The starting design is a 64-residue minibinder of three helices, set against a PadR family transcriptional regulator from an unclassified Haloarcula.

Target: MPSQRELLLMLFEESEQHKIEGRTRLQKLVFLVQQLWDQSDSEVFNFEPYDYGPFSADILHELDHMEEDGLIEEQVTRLPKGKKYTYTLTDQGEQYLSETSDVSDGEIGSVVQRVISQFDSMPISRLLEYVYNKFPDYTVNSKL

Starting design: MTVEELLKLFEANAPPDDSKEVIEFMVKLEEELEENPDATEEDRAQLDDAQERYLDLQEEKKLQ

Predicted structure:
Amino acid sequence: MPSQRELLLMLFEESEQHKIEGRTRLQKLVFLVQQLWDQSDSEVFNFEPYDYGPFSADILHELDHMEEDGLIEEQVTRLPKGKKYTYTLTDQGEQYLSETSDVSDGEIGSVVQRVISQFDSMPISRLLEYVYNKFPDYTVNSKL
Amino acid sequence: MTVEELLKLFEANAPPDDSKEVIEFMVKLEEELEENPDATEEDRAQLDDAQERYLDLQEEKKLQ
Repeated sequence: MPSQRELLLMLFEESEQHKIEGRTRLQKLVFLVQQLWDQSDSEVFNFEPYDYGPFSADILHELDHMEEDGLIEEQVTRLPKGKKYTYTLTDQGEQYLSETSDVSDGEIGSVVQRVISQFDSMPISRLLEYVYNKFPDYTVNSKL
Repeated sequence: MTVEELLKLFEANAPPDDSKEVIEFMVKLEEELEENPDATEEDRAQLDDAQERYLDLQEEKKLQ
């Protein structure tokens, strides 16, 4: 099973230009990797129901640690009605992954490749719609 | 509708209070753009970027 850091680095390495735009997009991509990995007896990140689908605060905490260690770069784009976070894999992050894991060559690496190719090209509205419909237990709905 | 018109709808309207309604609204705007034969890849990226910015801001507000 990969570490939290290894899973995130694999996602960034597989992404176009080694870059993922949007925290919301990143959250859903990690969630989908964990859901599609058939050998998941345990979860790398714990997800809870949230306004816009599954959410894990630990993803954001690990991203902060990875940035502090120089493995990724965070860019914040501010516009009149929005704020977007963009994450880019550094050379140091790529080297870290190549030195610390044979896990990327296993089944999880194939799942990451499939998730990126299938879902990272979706507009965020379509990605949210997909996750919302497929995993209704992870939306903020009425409590019984 | 043009991307400029769709962006005005998204940015000028108060988003619904309910997150399900927000998602449905975002999908509707994406569908309107898909149905526009003059829409370019850049137009689609602009709408997507605006929606991602909104969502990231909501996520940050919830954490604070």

Binder helix 2 lies across target Y52 and the helix carrying target S125, R126, L128 and Y132. Binder helix 3 runs past target R23, T24 and R25, reaching target K83 to Y85 on one side and Y50 and F55 on the other. All structures and outcomes here come from computation, not from experiment. Each mutant is built on, and compared with, the incumbent, the best design so far.

## Mutant 1

K20->R/Q51->S/Y54->N/Q58->V is far less likely to bind, by the model. The binder shifts: V58 meets target Y50 and F55 instead of Y52, and the salt bridges from binder E34 to target R126 and binder D48 to target R25 break. No single mutation can be blamed.

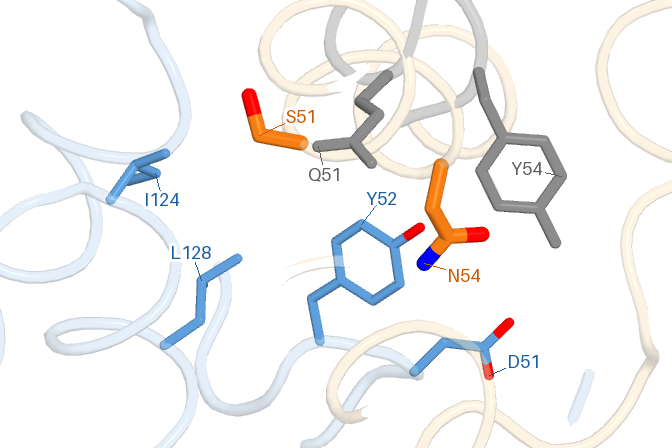
Q51->S and Y54->N near target D51, Y52, I124 and L128, with the old binder laid onto the new pose, old side chains gray, new ones orange and target residues blue. Throughout, dashed lines are the polar contacts of just the one model drawn; the text counts only contacts that most of the models share.

## Mutant 2

The model finds V27->N/D49->R much less likely to bind. N27 adds hydrogen bonds to target S125 and R126, but R49 gives up a salt bridge to target K84. Bringing a positive charge near that lysine may be costly.

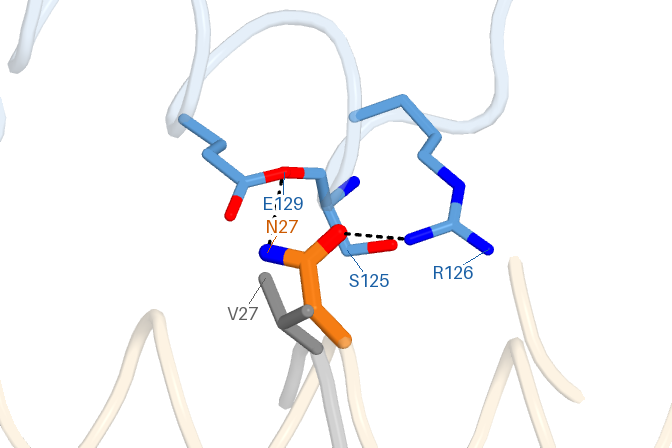
V27->N beside target S125, R126 and E129.

## Mutant 3

D48->N/Y54->F is more likely to bind, by the model, and becomes the incumbent. N48 keeps the hydrogen bond to the backbone of target I124 but loses the salt bridge to target R25. F54, like the tyrosine, only grazes target Y52. Binder M26 now reaches target S125, though the contacts hardly explain the gain.

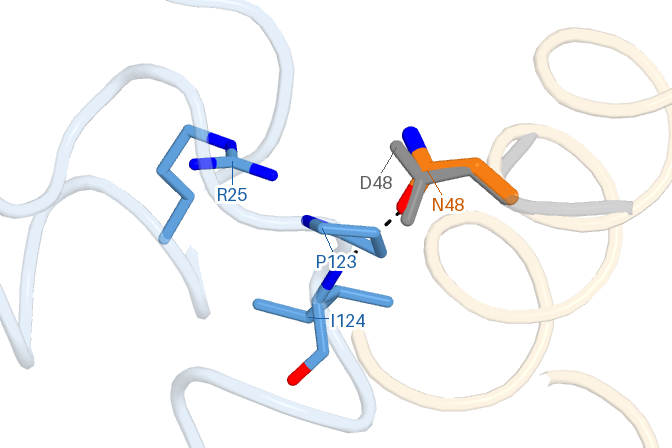
D48->N near target R25, P123 and I124.

## Mutant 4

With V22->T/E30->A/E31->D/F54->A, predicted binding becomes far less likely. T22 and D31 preserve their predecessors' contacts, whereas A30 leaves target P123 and A54 has no lasting target contact. Binder Q58 and E59 also lose backbone hydrogen bonds to target Y50.

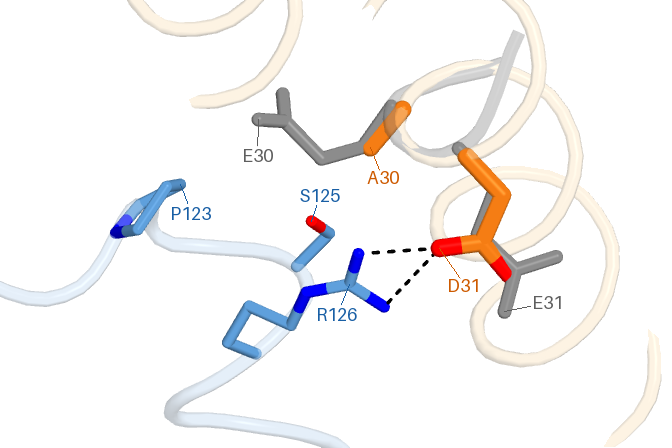
E30->A and E31->D near target P123, S125 and R126.

## Mutant 5

S19->A/K62->Y leaves the modelled chance of binding about unchanged. A19 stays against target D51 and Y52 without serine's hydrogen bonds. Y62 trades a salt bridge to target E48 for a hydrogen bond and still rests on target Y50 and F55.

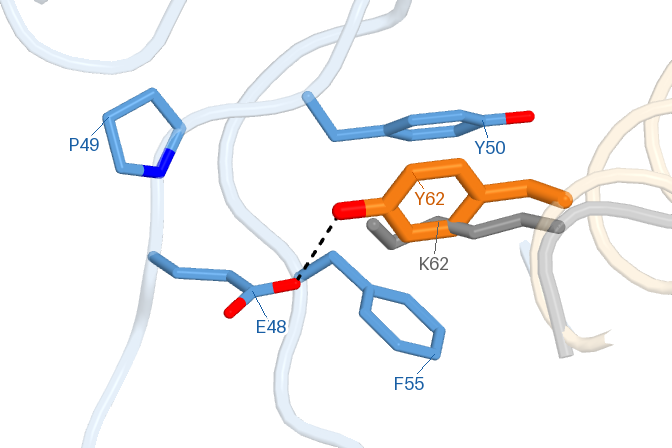
K62->Y beside target E48, P49, Y50 and F55.

## Mutant 6

V27->M/D49->H is less likely to bind, by the model. M27 extends to target R126, whose salt bridge with binder E31 disappears. H49 offers target K84 a hydrogen bond in place of a salt bridge. As in mutant 2, positions 27 and 49 change together, so their effects cannot be separated.

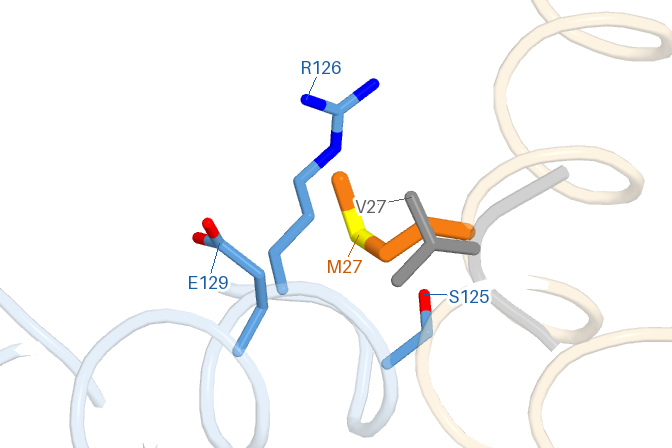
V27->M beside target S125, R126 and E129.

## Mutant 7

By the model, M26->A/E59->H is far less likely to bind. A26 scarcely reaches target S125. H59 adds contact with target Q27 but loses the backbone hydrogen bond to target Y50, and binder D56 loses its hold on target K84 and the Y85 backbone.

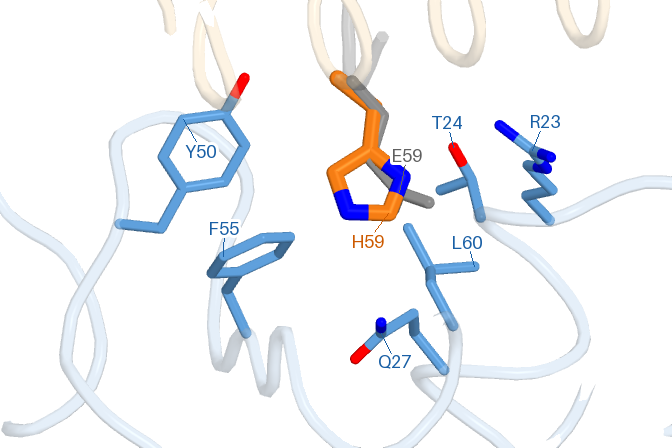
E59->H among target R23, T24, Q27, Y50, F55 and L60.

## Mutant 8

P16->K/S19->A/V22->A/K62->Y is more likely to bind, by the model, and takes over as incumbent. A19 and Y62 behave as in mutant 5, which made no difference, so the gain seems to need K16, A22 or both. The contacts do not say why: loop position 16 stays off the target, and A22 touches target Y52 as valine did.

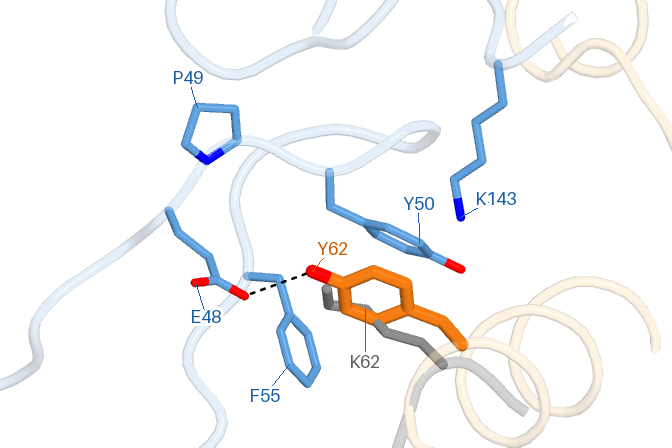
K62->Y near target E48, P49, Y50, F55 and K143.

## Mutant 9

The model rates N48->D/R53->I/L55->V/E59->T about as likely to bind as the incumbent. D48 regains the salt bridge to target R25 while binder E52 loses its own. I53 still lies along target L79 and K83, and T59 keeps target F55. V55 withdraws from target I124 and L128, suggesting that leucine's reach is dispensable.

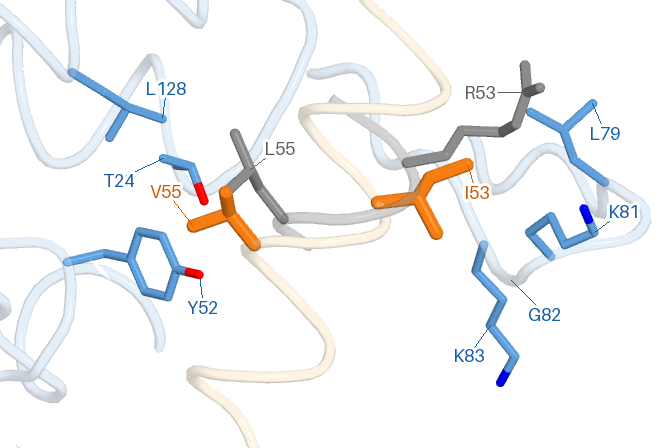
R53->I and L55->V near target T24, Y52, L79, K83 and L128.

## Mutant 10

E30->I/F54->Q is much less likely to bind, by the model. The binder adopts a different pose, with I30 against target S125 rather than P123. Q54 still touches target Y52, so the ring at 54 may matter more for seating the binder than for that contact.

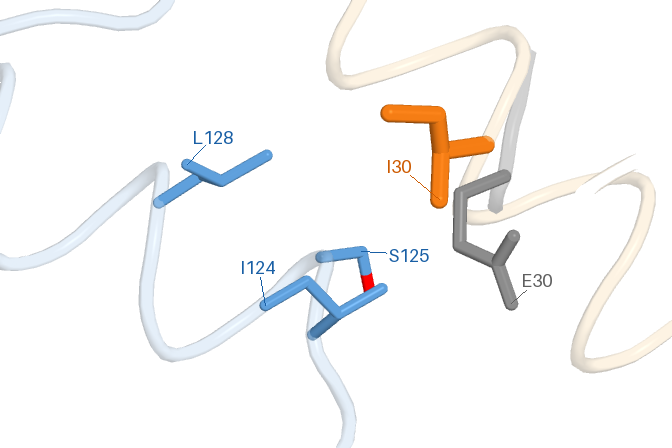
E30->I near target I124, S125 and L128, with the old binder laid onto the new pose.

## Mutant 11

For E52->I/F54->W, the predicted likelihood of binding holds level. I52 gives up the salt bridge to target R25 and lies against target K84 and I124. W54 keeps an aromatic ring on target Y52.

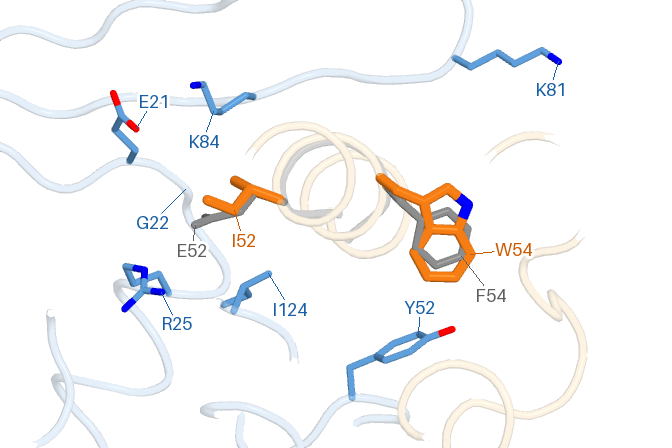
E52->I and F54->W near target R25, Y52, K84 and I124.

## Mutant 12

A19->L/F54->I is far less likely to bind, by the model. L19 reaches further, to target Y132 and T139, but binder A22, I23 and I54 all lose target Y52. Leucine may crowd this spot, or the loss of the ring at 54 may unseat the helices.

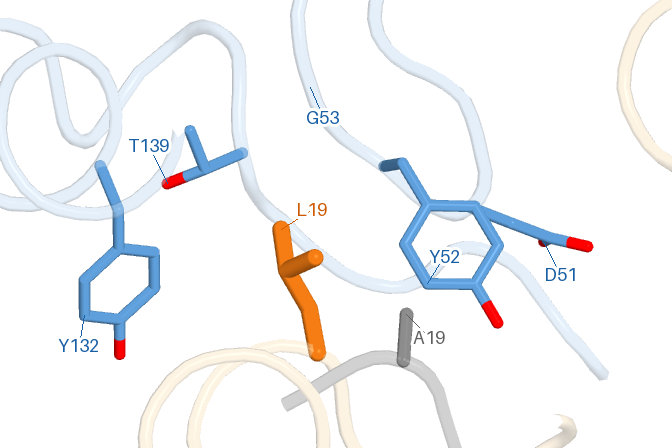
A19->L among target D51, Y52, G53, Y132 and T139.

## Mutant 13

E30->F/E52->L is neither more nor less likely to bind in the model. F30 keeps the contact with target P123. L52 meets target E21, K84 and I124, and again the salt bridge to target R25 appears expendable.

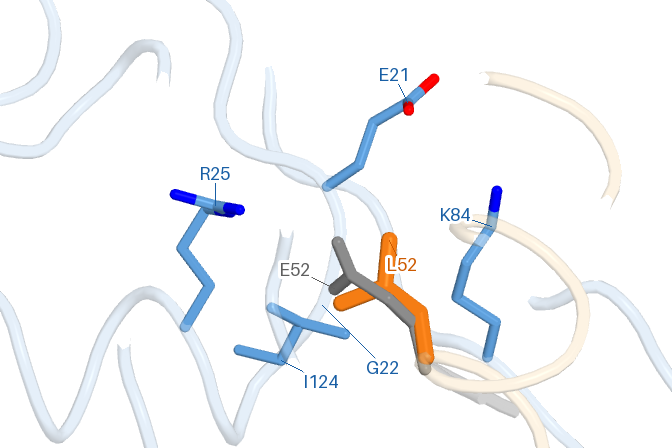
E52->L near target E21, R25, K84 and I124.

## Mutant 14

K20->R/E34->K makes little difference to the modelled chance of binding. R20 stays on target Y132 and adds a hydrogen bond to the backbone of target N141. K34 drops the salt bridge to target R126, but binder E30 forms one, perhaps compensating.

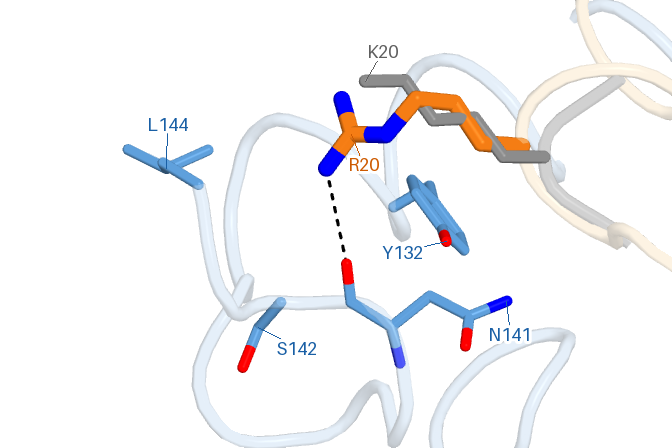
K20->R near target Y132, N141, S142 and L144.

## Mutant 15

The model makes D17->W/E59->Y less likely to bind. W17 finds no stable partner. Y59 spreads across target R23, T24, Q27, Y50 and F55, while binder D56 gains a salt bridge to target R23 but loses the hydrogen bond to its backbone. A ring at 59 may disturb D56, as mutant 7 also suggests.

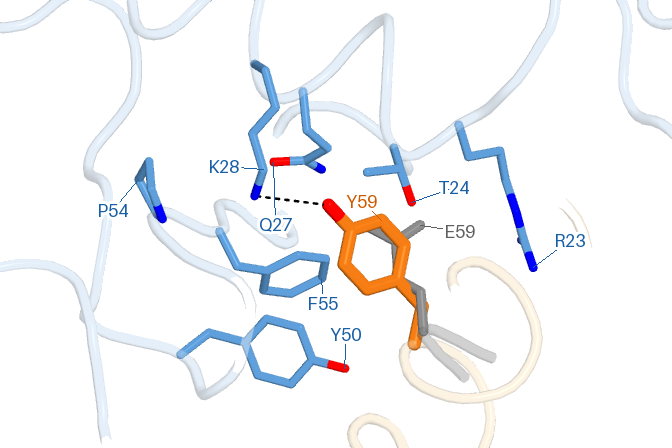
E59->Y among target R23, T24, Q27, Y50 and F55.

## Mutant 16

I23->L/E30->Y/E34->A/L57->D is about equally likely to bind, by the model. L23 retains target L128 and Y132 but not Y52, and D57 touches target G82. Y30 covers target P123 and R126, while A34 forfeits its salt bridge to that arginine.

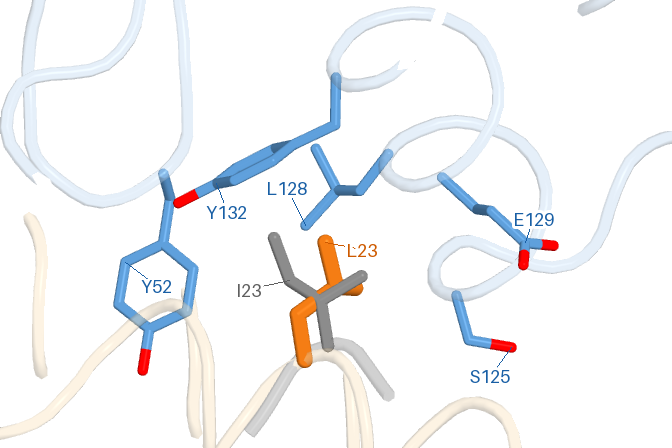
I23->L near target Y52, L128 and Y132.

## Mutant 17

E52->R/E60->V is predicted to be far less likely to bind. R52 pairs with target E21 but brings positive charge close to target K84. V60 loses both a salt bridge to target K83 and a hydrogen bond to target Y85. Either could be the cause, and binder D56 also loses its hydrogen bond to the backbone of target T24.

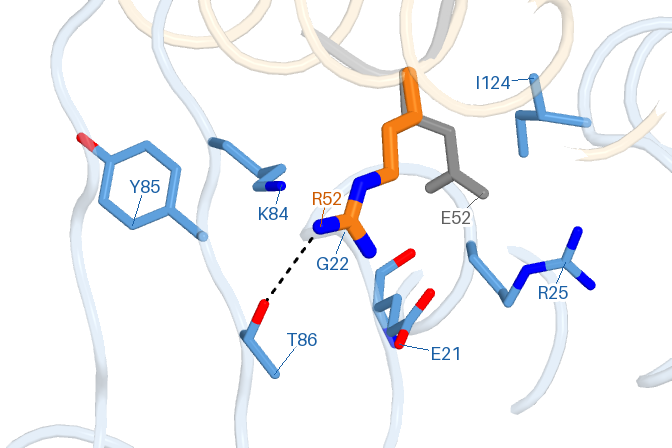
E52->R near target E21, R25, K84 and T86.

## Mutant 18

E52->S/L55->A is more likely to bind, by the model, and becomes the incumbent. S52 loses the salt bridge to target R25, and A55 leaves target Y52, I124 and L128. In exchange, the backbones of binder A55 and D56 hydrogen-bond to target T24. The smaller side chains plausibly let helix 3 settle closer.

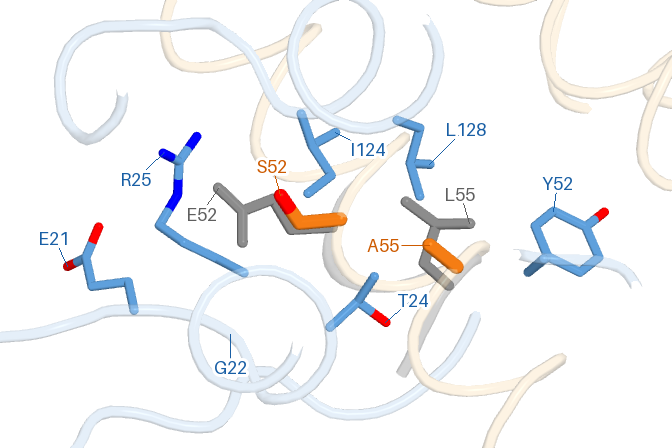
L55->A and E52->S near target T24, R25, Y52, I124 and L128.

## Mutant 19

With E31->T/E34->S/E59->M/K61->L, the modelled chance of binding stays much the same. T31 hydrogen-bonds to target R126, S34 leaves it, and binder E30 takes over the salt bridging. M59 keeps target T24 and F55 but loses a salt bridge to target K28. Position 61 remains off the interface.

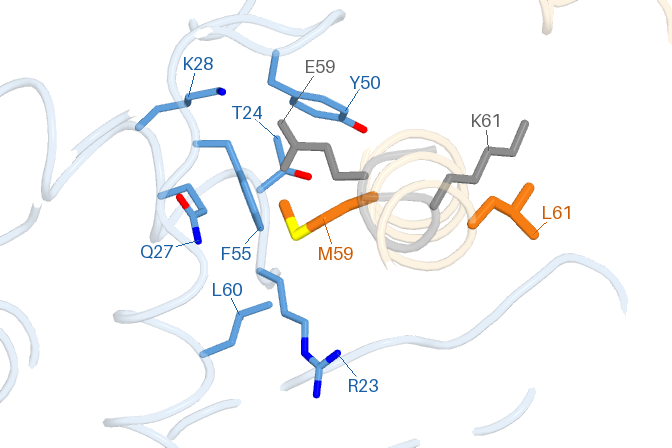
E59->M among target R23, T24, K28, Y50 and F55.

## The final design and the target's preferences

The best design is mutant 18, which carries P16->K/S19->A/V22->A/D48->N/E52->S/Y54->F/L55->A/K62->Y. By the model it is far more likely to bind than the starting design, and its interface is predicted with confidence.

Final design: MTVEELLKLFEANAPKDDAKEAIEFMVKLEEELEENPDATEEDRAQLNDAQSRFADLQEEKYLQ

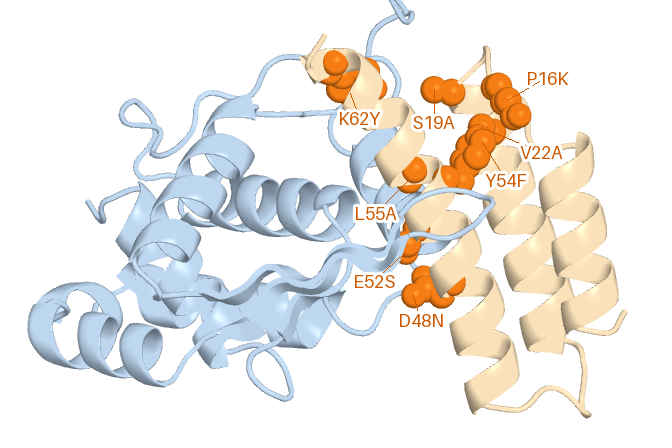
The whole final complex, with the target pale blue, the binder pale orange and the side chains that differ from the start as orange spheres.

Since mutations always came in groups, the preferences at single positions are inferences. On binder helix 2, the predictions favor small residues at 19 and 22 against target Y52, and nonpolar I23, M26 and V27 along target S125 to Y132. Target R126 takes an acidic or hydrogen-bonding partner, though E34 is replaceable. At binder position 30, glutamate or an aromatic ring suits target P123.

On binder helix 3, the predictions favor small residues at 52 and 55, with D56 hydrogen-bonding to target R23 and T24. Binder N48 holds the backbone of target I124, D49 pairs with target K84, and E60 bonds to target Y85. Binder E59, Y62 and L63 cover target F55. A salt bridge to target R25 appears unnecessary.

The predictions argue against arginine at binder 49 or 52 near target K84, a ring at 59, and a non-aromatic residue at 54. Although position 54 makes little direct contact, every mutant that removes its ring is far less likely to bind, by the model.